The starting design is a nanobody directed at a retrotransposon gag domain-containing protein from Penicillium.

Target: MGDVTKEIFVSYTVFKKKLEQTFGDIDAARTAERRLNRLRQTGSASVYAAEFQQIISHLDFDDDTYIWLFERGLKEDVKDELIRVDRPDELHKIIELAVKFDNRLYKRKLQRRELRQGGSR

Starting nanobody: QVQLVESGGGLVQPGGSLRLSCVASGFTSRSTAYNWFRQAPGKEREFVAGVIWSMDITYYADSVKGRFTVSRDDAKNTVYLQMNSLKPEDTGVYYCKRYIRAIGEDLWGQGTQVTVSS

The two are predicted to dock like this:
Amino acid sequence: MGDVTKEIFVSYTVFKKKLEQTFGDIDAARTAERRLNRLRQTGSASVYAAEFQQIISHLDFDDDTYIWLFERGLKEDVKDELIRVDRPDELHKIIELAVKFDNRLYKRKLQRRELRQGGSR
Amino acid sequence: QVQLVESGGGLVQPGGSLRLSCVASGFTSRSTAYNWFRQAPGKEREFVAGVIWSMDITYYADSVKGRFTVSRDDAKNTVYLQMNSLKPEDTGVYYCKRYIRAIGEDLWGQGTQVTVSS
């Protein structure tokens, strides 16, 4: 990375294909951006992550950006757990952690409910 | 050809200000995101700030929040990092970065040196 600037040659063929994709992709990308901007975890982190991954398949951001957007949409208790660990630099690792923490928090929520109700039945 | 070129670095006293520029050439100004990173001598490269161009979203590392501002100029295809209230801890080489989906890789600029010293 130092003295070498990575130059990306965009050949005429690649440019032409990019232009054709751009006409179709602009509408899909704008739709995906609107969906992503409003996407929030309302249930399980697993369902949220699946929706997130489907939406971003239409976009051209980097992992650092996706990680921020993904974390922004998580429930606060899941976010709090993610802050307590070393942050991975890959989206799939962040997703795995979020699902793991959400599952653990859900099990503990069930245990607390049972204790308050006297262990139902 | 696709390039990112940073500029605007220099020597500044603590409490001073600098504005960095990242000029992107060979890109369209559609849906993309840019990130600013910095690397101090002997340390790992760290995230500073980001902009999601198409969504008009900016976000910041906690260490720079309230002091740094990211902005953009679509006509010039340029991302700016306005750095105010600079501290010696802000010293380092500042890089801008974006992802290029066509090759599946990040594109980094060569960096610009910022030195905050009395």

Residues are numbered sequentially along each chain, not by an antibody scheme. All structures and binding outcomes here are computational predictions, not measurements.

The nanobody sits against an acidic target loop and the neighboring helices. Its A33, I52, M55 and Y99 surround the target's F61, while its I57 and Y59 rest on the target's W68. From CDR3, K97 and R101 form salt bridges to the target's D60, D62 and D64. Each round alters the template, meaning the best nanobody so far, beginning with this one.

## Round 1: position 32

Problem: What does T32→S do in CDR1?

Solution: Predicted binding is essentially unchanged, so the template stays. Threonine only grazes the target's D60 and F61, and serine still grazes F61. The missing methyl group seems to contribute little.

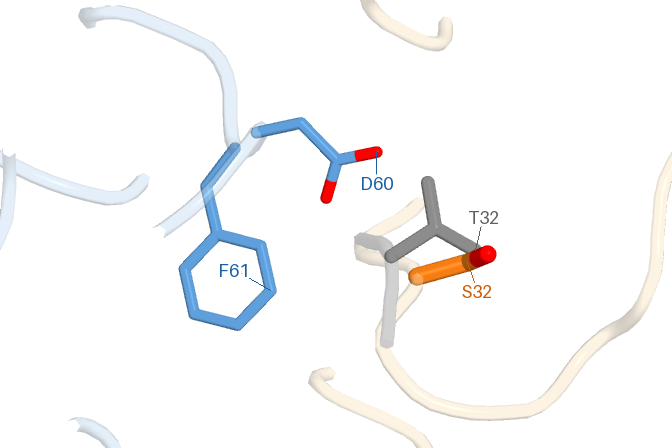
T32→S beside target D60 and F61, with the old side chain gray, the new one orange and target residues blue. In every panel, a dashed line is a polar contact in that particular model; the discussion ignores those that don't recur across predictions.

## Round 2: positions 31, 35 and 52

Problem: How do S31→T and N35→Y in CDR1 fare with I52→S in CDR2?

Solution: They are predicted to impair binding severely, with no reliable pose, and are dropped. S31 is peripheral, but N35 hydrogen-bonds to the target's D62, and I52 packs against its F61, T65 and L69. Tyrosine may crowd the first site while serine strips hydrophobic surface from the second.

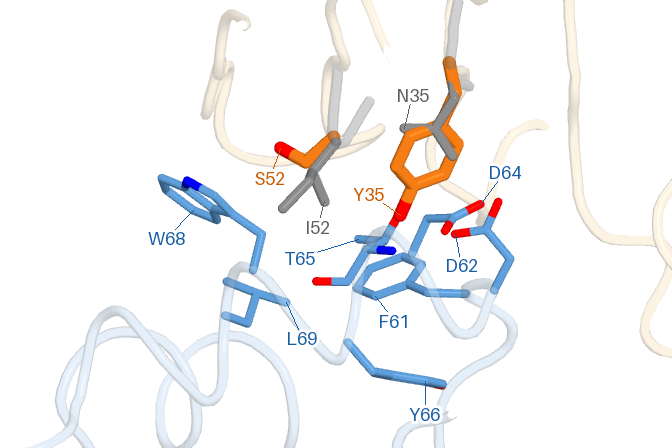
N35→Y and I52→S, overlaid on the earlier pose, near target F61, D62, T65 and L69.

## Round 3: position 52

Problem: What about I52→V alone?

Solution: It is expected to make little difference and is not kept. The pose shifts, and the shorter valine retains the target's F61 but loses T65 and L69. A slightly smaller hydrophobic side chain appears tolerable.

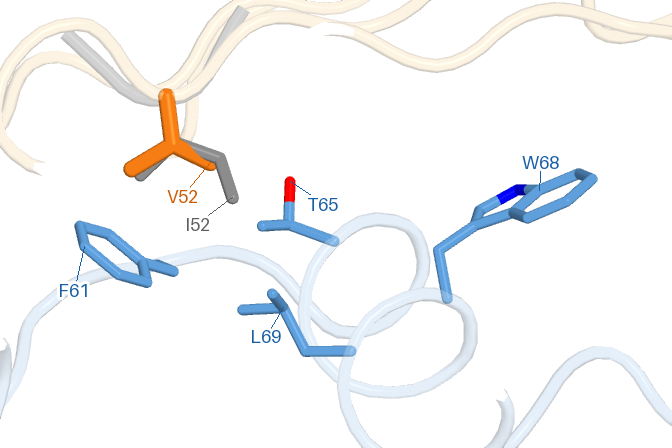
I52→V with target F61, T65, W68 and L69.

## Round 4: positions 30, 54 and 101

Problem: What follows from R30→N, S54→Y and R101→G, one in each CDR?

Solution: The trio is expected to hurt badly, yields no dependable pose, and is discarded. The binder's R30 makes only glancing contact, but S54 hydrogen-bonds to the target's E33. R101 pairs with the target's D60 and hydrogen-bonds to its S57 backbone. Glycine can replace neither interaction, a plausible but unisolated cause.

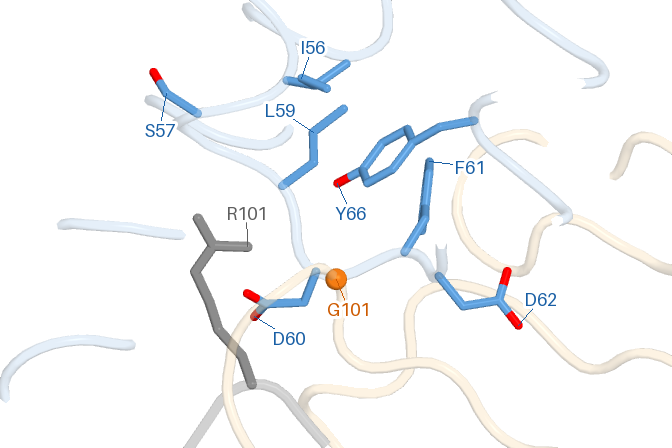
R101→G, overlaid on the earlier pose, near target S57, D60 and F61.

## Round 5: positions 32 and 106

Problem: How does T32→A combine with D106→Y in CDR3?

Solution: The pair is predicted to impair binding and is left behind. T32 hardly meets the target, and D106 lies near the target's like-charged D62, so removing its charge might look attractive. With the new pose uncertain, the contacts do not explain the loss.

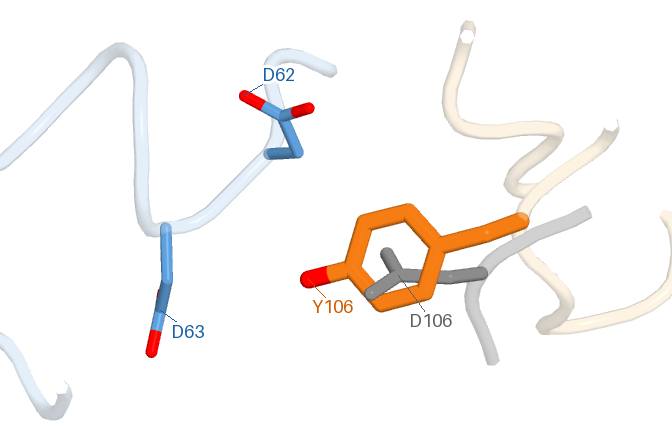
D106→Y near target D62 and D63.

## Round 6: positions 31, 32 and 59

Problem: What happens with S31→K and T32→G in CDR1, plus Y59→T in CDR2?

Solution: These are expected to hurt, and no convincing pose emerges, so the template stands. Both CDR1 residues touch the target only lightly, whereas Y59 packs on its W68 and hydrogen-bonds to its T65. Losing that ring could matter, as could glycine's added flexibility.

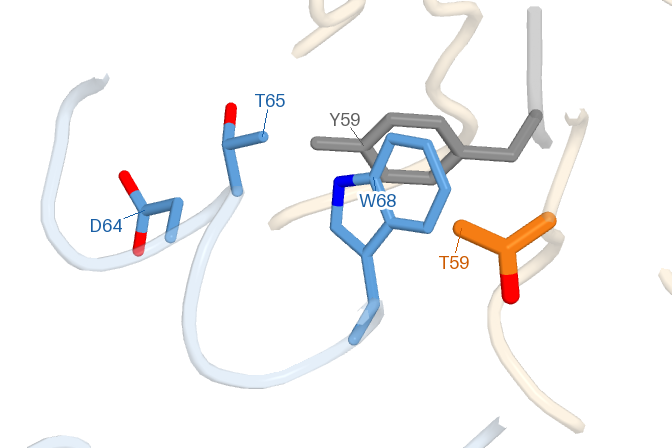
Y59→T with target D64, T65 and W68.

## Round 7: positions 55 and 101

Problem: What is the effect of M55→Q in CDR2 with R101→V?

Solution: Predicted binding is impaired, the pose is unreliable, and neither is kept. M55 lies against the target's E33, N37 and F61, and polar glutamine may suit that aromatic ring less well. Valine also removes the charge facing the target's D60.

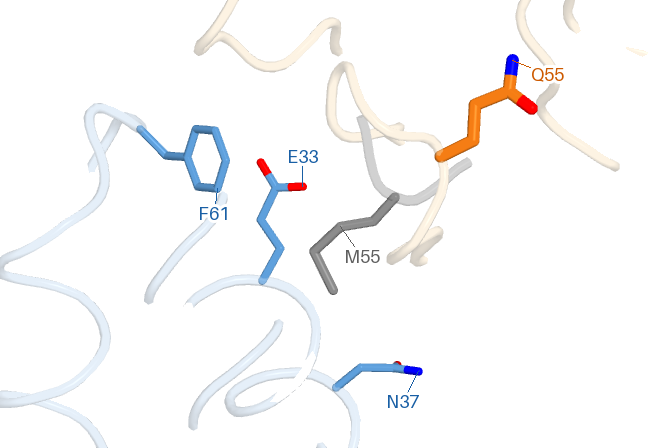
M55→Q with target E33, N37 and F61.

## Round 8: positions 30, 59 and 102

Problem: Where do R30→T, Y59→H and, in CDR3, A102→S lead?

Solution: Together they are predicted to improve binding, and all three enter the template. The pose shifts. H59 keeps a ring against the target's W68 but lacks tyrosine's hydrogen bond to T65. The binder's T30 and S102 make no steady target contact, so the contacts leave the gain unexplained.

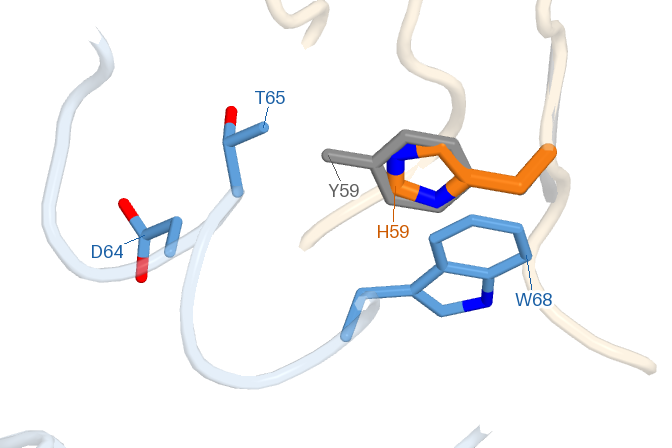
Y59→H with target D64, T65 and W68.

## Round 9: position 35

Problem: What does N35→K do?

Solution: It is expected to hurt and is not adopted. Asparagine now hydrogen-bonds to the target's D62 and T65. Lysine keeps the T65 bond and forms a salt bridge with D62, but the binder's K97 loses its bridge to D64, and M55 loses contact with E33. The longer side chain apparently gains one charge pair at the expense of existing contacts.

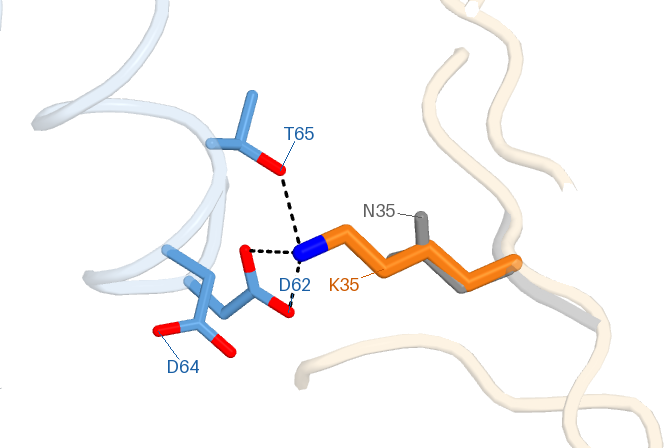
N35→K near target D62, D64 and T65, with the old binder overlaid on the new pose.

## Round 10: position 97

Problem: How does K97→H fare in CDR3?

Solution: A large impairment is predicted, with no trustworthy pose, so lysine stays. It bridges both D62 and D64 on the target. Histidine, shorter and mostly neutral, probably cannot serve those two carboxylates.

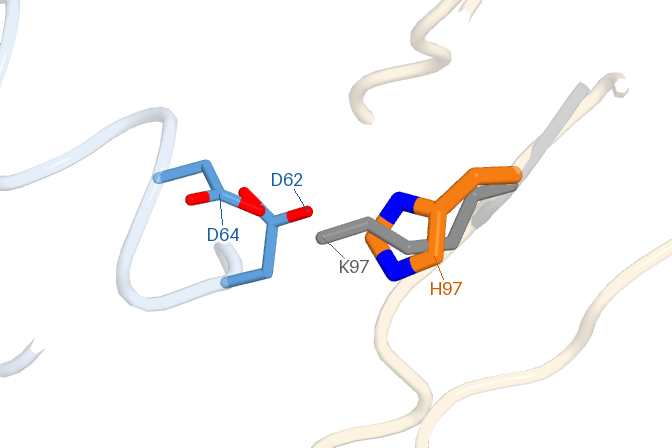
K97→H, overlaid on the earlier pose, near target D62 and D64.

## Round 11: positions 35, 55 and 99

Problem: What comes of N35→W, M55→W and, in CDR3, Y99→K?

Solution: The set is expected to hurt greatly, gives no settled pose, and is rejected. Tryptophans may be too bulky for N35's polar site and M55's place among the target's E33, L36, N37 and F61. Lysine also removes the ring covering the target's D60, F61 and D62. Their separate effects are unknown.

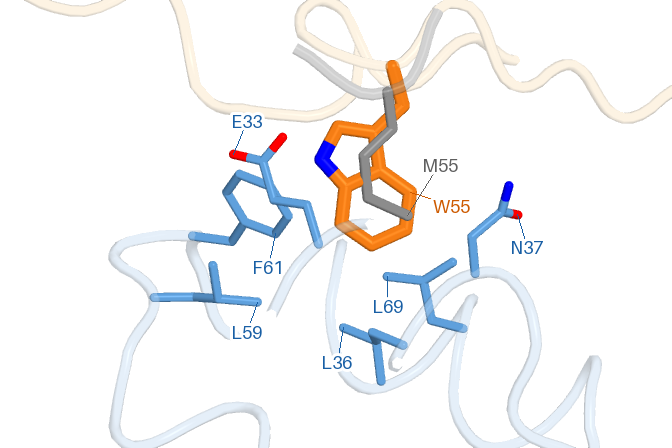
M55→W with target E33, L36, N37 and F61.

## Round 12: position 52

Problem: What does I52→Y do?

Solution: It is predicted to impair binding sharply, leaving the pose in doubt, and isoleucine stays. The space among the target's F61, T65 and L69 accommodates isoleucine or valine but is probably too tight for tyrosine.

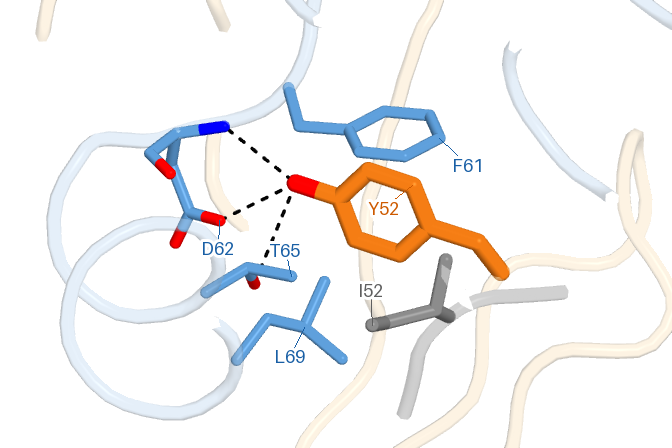
I52→Y with target F61, D62, T65 and L69.

## Round 13: positions 32 and 100

Problem: How does T32→S behave alongside I100→N in CDR3?

Solution: This pair is expected to help and joins the template. Position 32 still just brushes the target's F61, and neither residue at 100 makes steady contact. Elsewhere, framework F37 regains its starting contact with the target's D64. T32→S alone was neutral, which hints at I100→N or the combination, but that test used an earlier template.

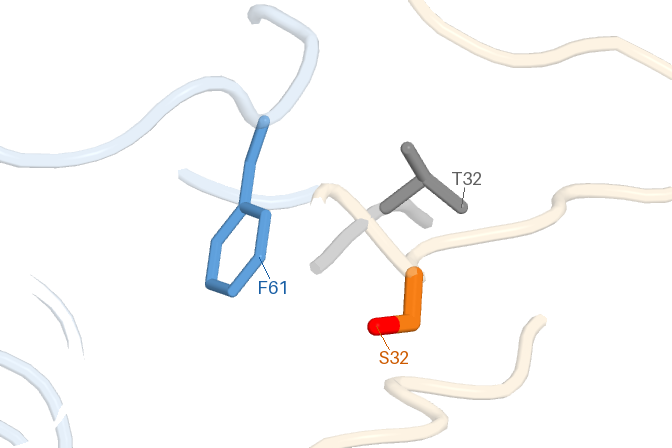
T32→S beside target F61.

## Round 14: position 33

Problem: What is the effect of A33→V in CDR1?

Solution: It is predicted to impair binding heavily, so alanine remains. Valine still packs on the target's F61 and T65, but the binder's N35 loses its hydrogen bond to T65, and F37 leaves D64. Two extra methyl groups seem enough to wedge this snug spot open.

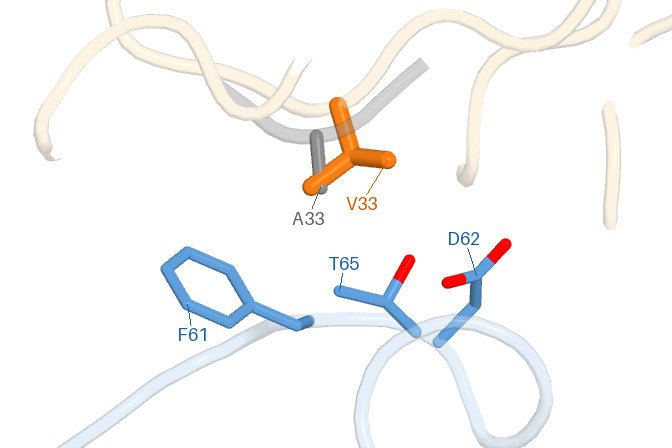
A33→V with target F61, D62 and T65.

## Round 15: positions 97, 101 and 106

Problem: What happens when CDR3 takes K97→S, R101→H and D106→H?

Solution: The combination is expected to hurt severely, has no credible pose, and is set aside. It removes both positive charges paired with the target's D60, D62 and D64. Any relief from losing D106's nearby negative charge is apparently too small to compensate.

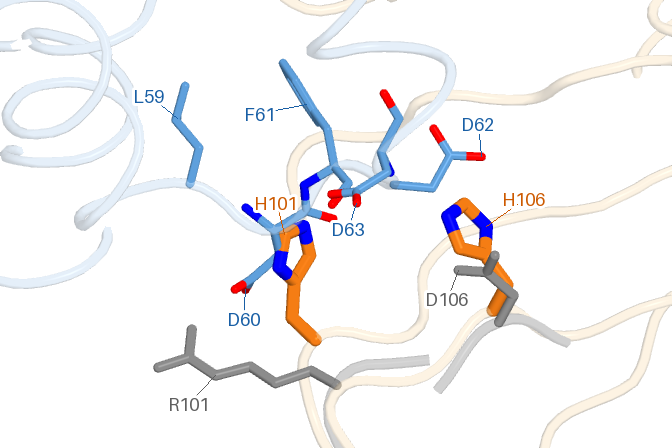
D106→H and R101→H, overlaid on the earlier pose, near target D60, D62 and D63.

## Round 16: position 53

Problem: How does W53→V fare in CDR2?

Solution: Binding is predicted to improve, and valine goes into the template. Neither side chain touches the target steadily, yet the binder's S29 now packs on the target's D60, and S31 on F61. Removing the bulky ring may let neighboring CDR1 settle closer.

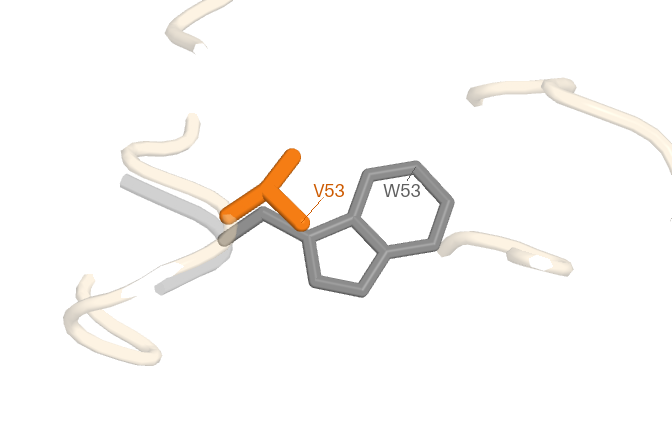
W53→V, with no target residue close enough to draw.

## Round 17: position 29

Problem: What does S29→Q do in CDR1?

Solution: It is expected neither to help nor to hurt, so serine stays. Glutamine also rests against the target's D60, while the binder's S31 loses a hydrogen bond to that residue's backbone. The extra length brings no evident advantage.

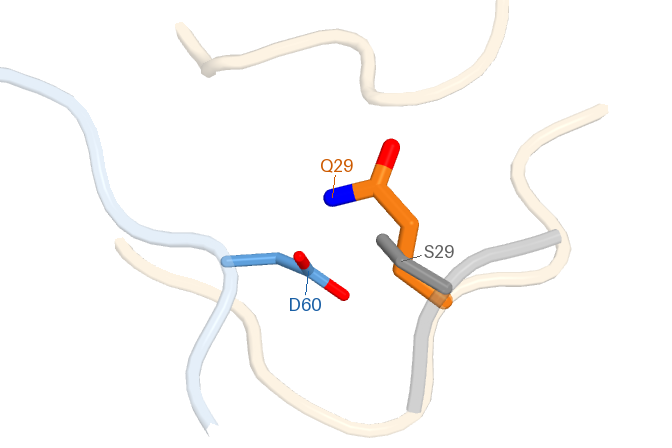
S29→Q beside target D60.

## Round 18: positions 29, 32 and 54

Problem: What results from S29→E, S32→N and S54→D?

Solution: Predicted binding stays about level, and the template is unchanged. E29 and N32 keep their predecessors' contacts. D54 trades serine's hydrogen bond to the target's E33 for a salt bridge to the target's R30, but sits near E33's like charge. The binder's S31 gains packing on L59, while R101 loses packing on D60. These gains and losses may cancel.

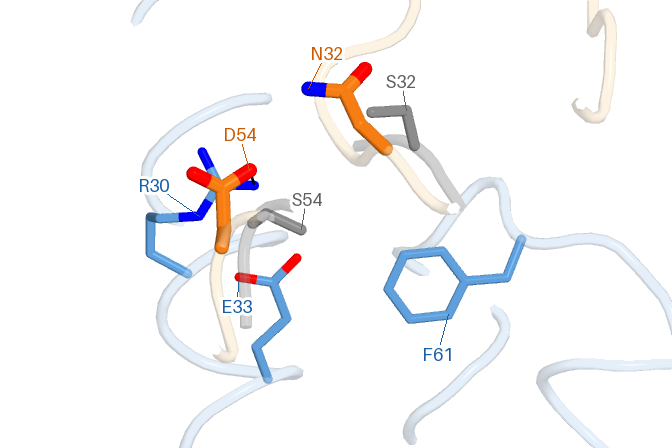
S54→D and S32→N with target R30, E33 and F61.

## What this target wants

The best design is the template from round 16, carrying R30→T, T32→S, W53→V, Y59→H, I100→N and A102→S. Its modelled interface is confident, and it is predicted to bind far better than the start.

Best nanobody: QVQLVESGGGLVQPGGSLRLSCVASGFTSTSSAYNWFRQAPGKEREFVAGVIVSMDITHYADSVKGRFTVSRDDAKNTVYLQMNSLKPEDTGVYYCKRYNRSIGEDLWGQGTQVTVSS

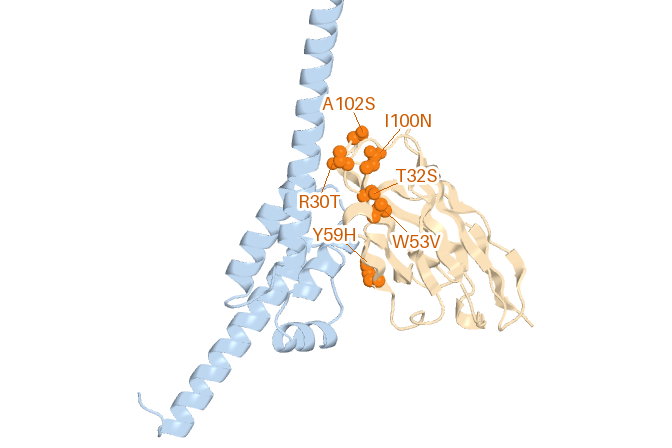
The whole final complex, with the target pale blue, the binder pale orange and side chains that differ from the start as orange spheres.

The predictions favor positive charge facing the target's acidic loop: K97 for D62 and D64, and probably R101 for D60, though R101 was never changed alone. Around the target's F61 and T65, they favor a tiny side chain at binder position 33, a compact hydrogen-bonding asparagine at 35 and a medium, branched hydrophobic residue at 52.

With less direct evidence, they support keeping M55 and Y99 against the target's F61, and I57 and a ring at 59 against its W68. Binder positions 29, 32 and 54 accept some polar alternatives, and valine is preferred to tryptophan at 53.

The changes to avoid are added bulk at 33, 35 or 52 and loss of CDR3's positive charges. The predicted gains come from rounds that largely preserve these central contacts and alter the residues around them.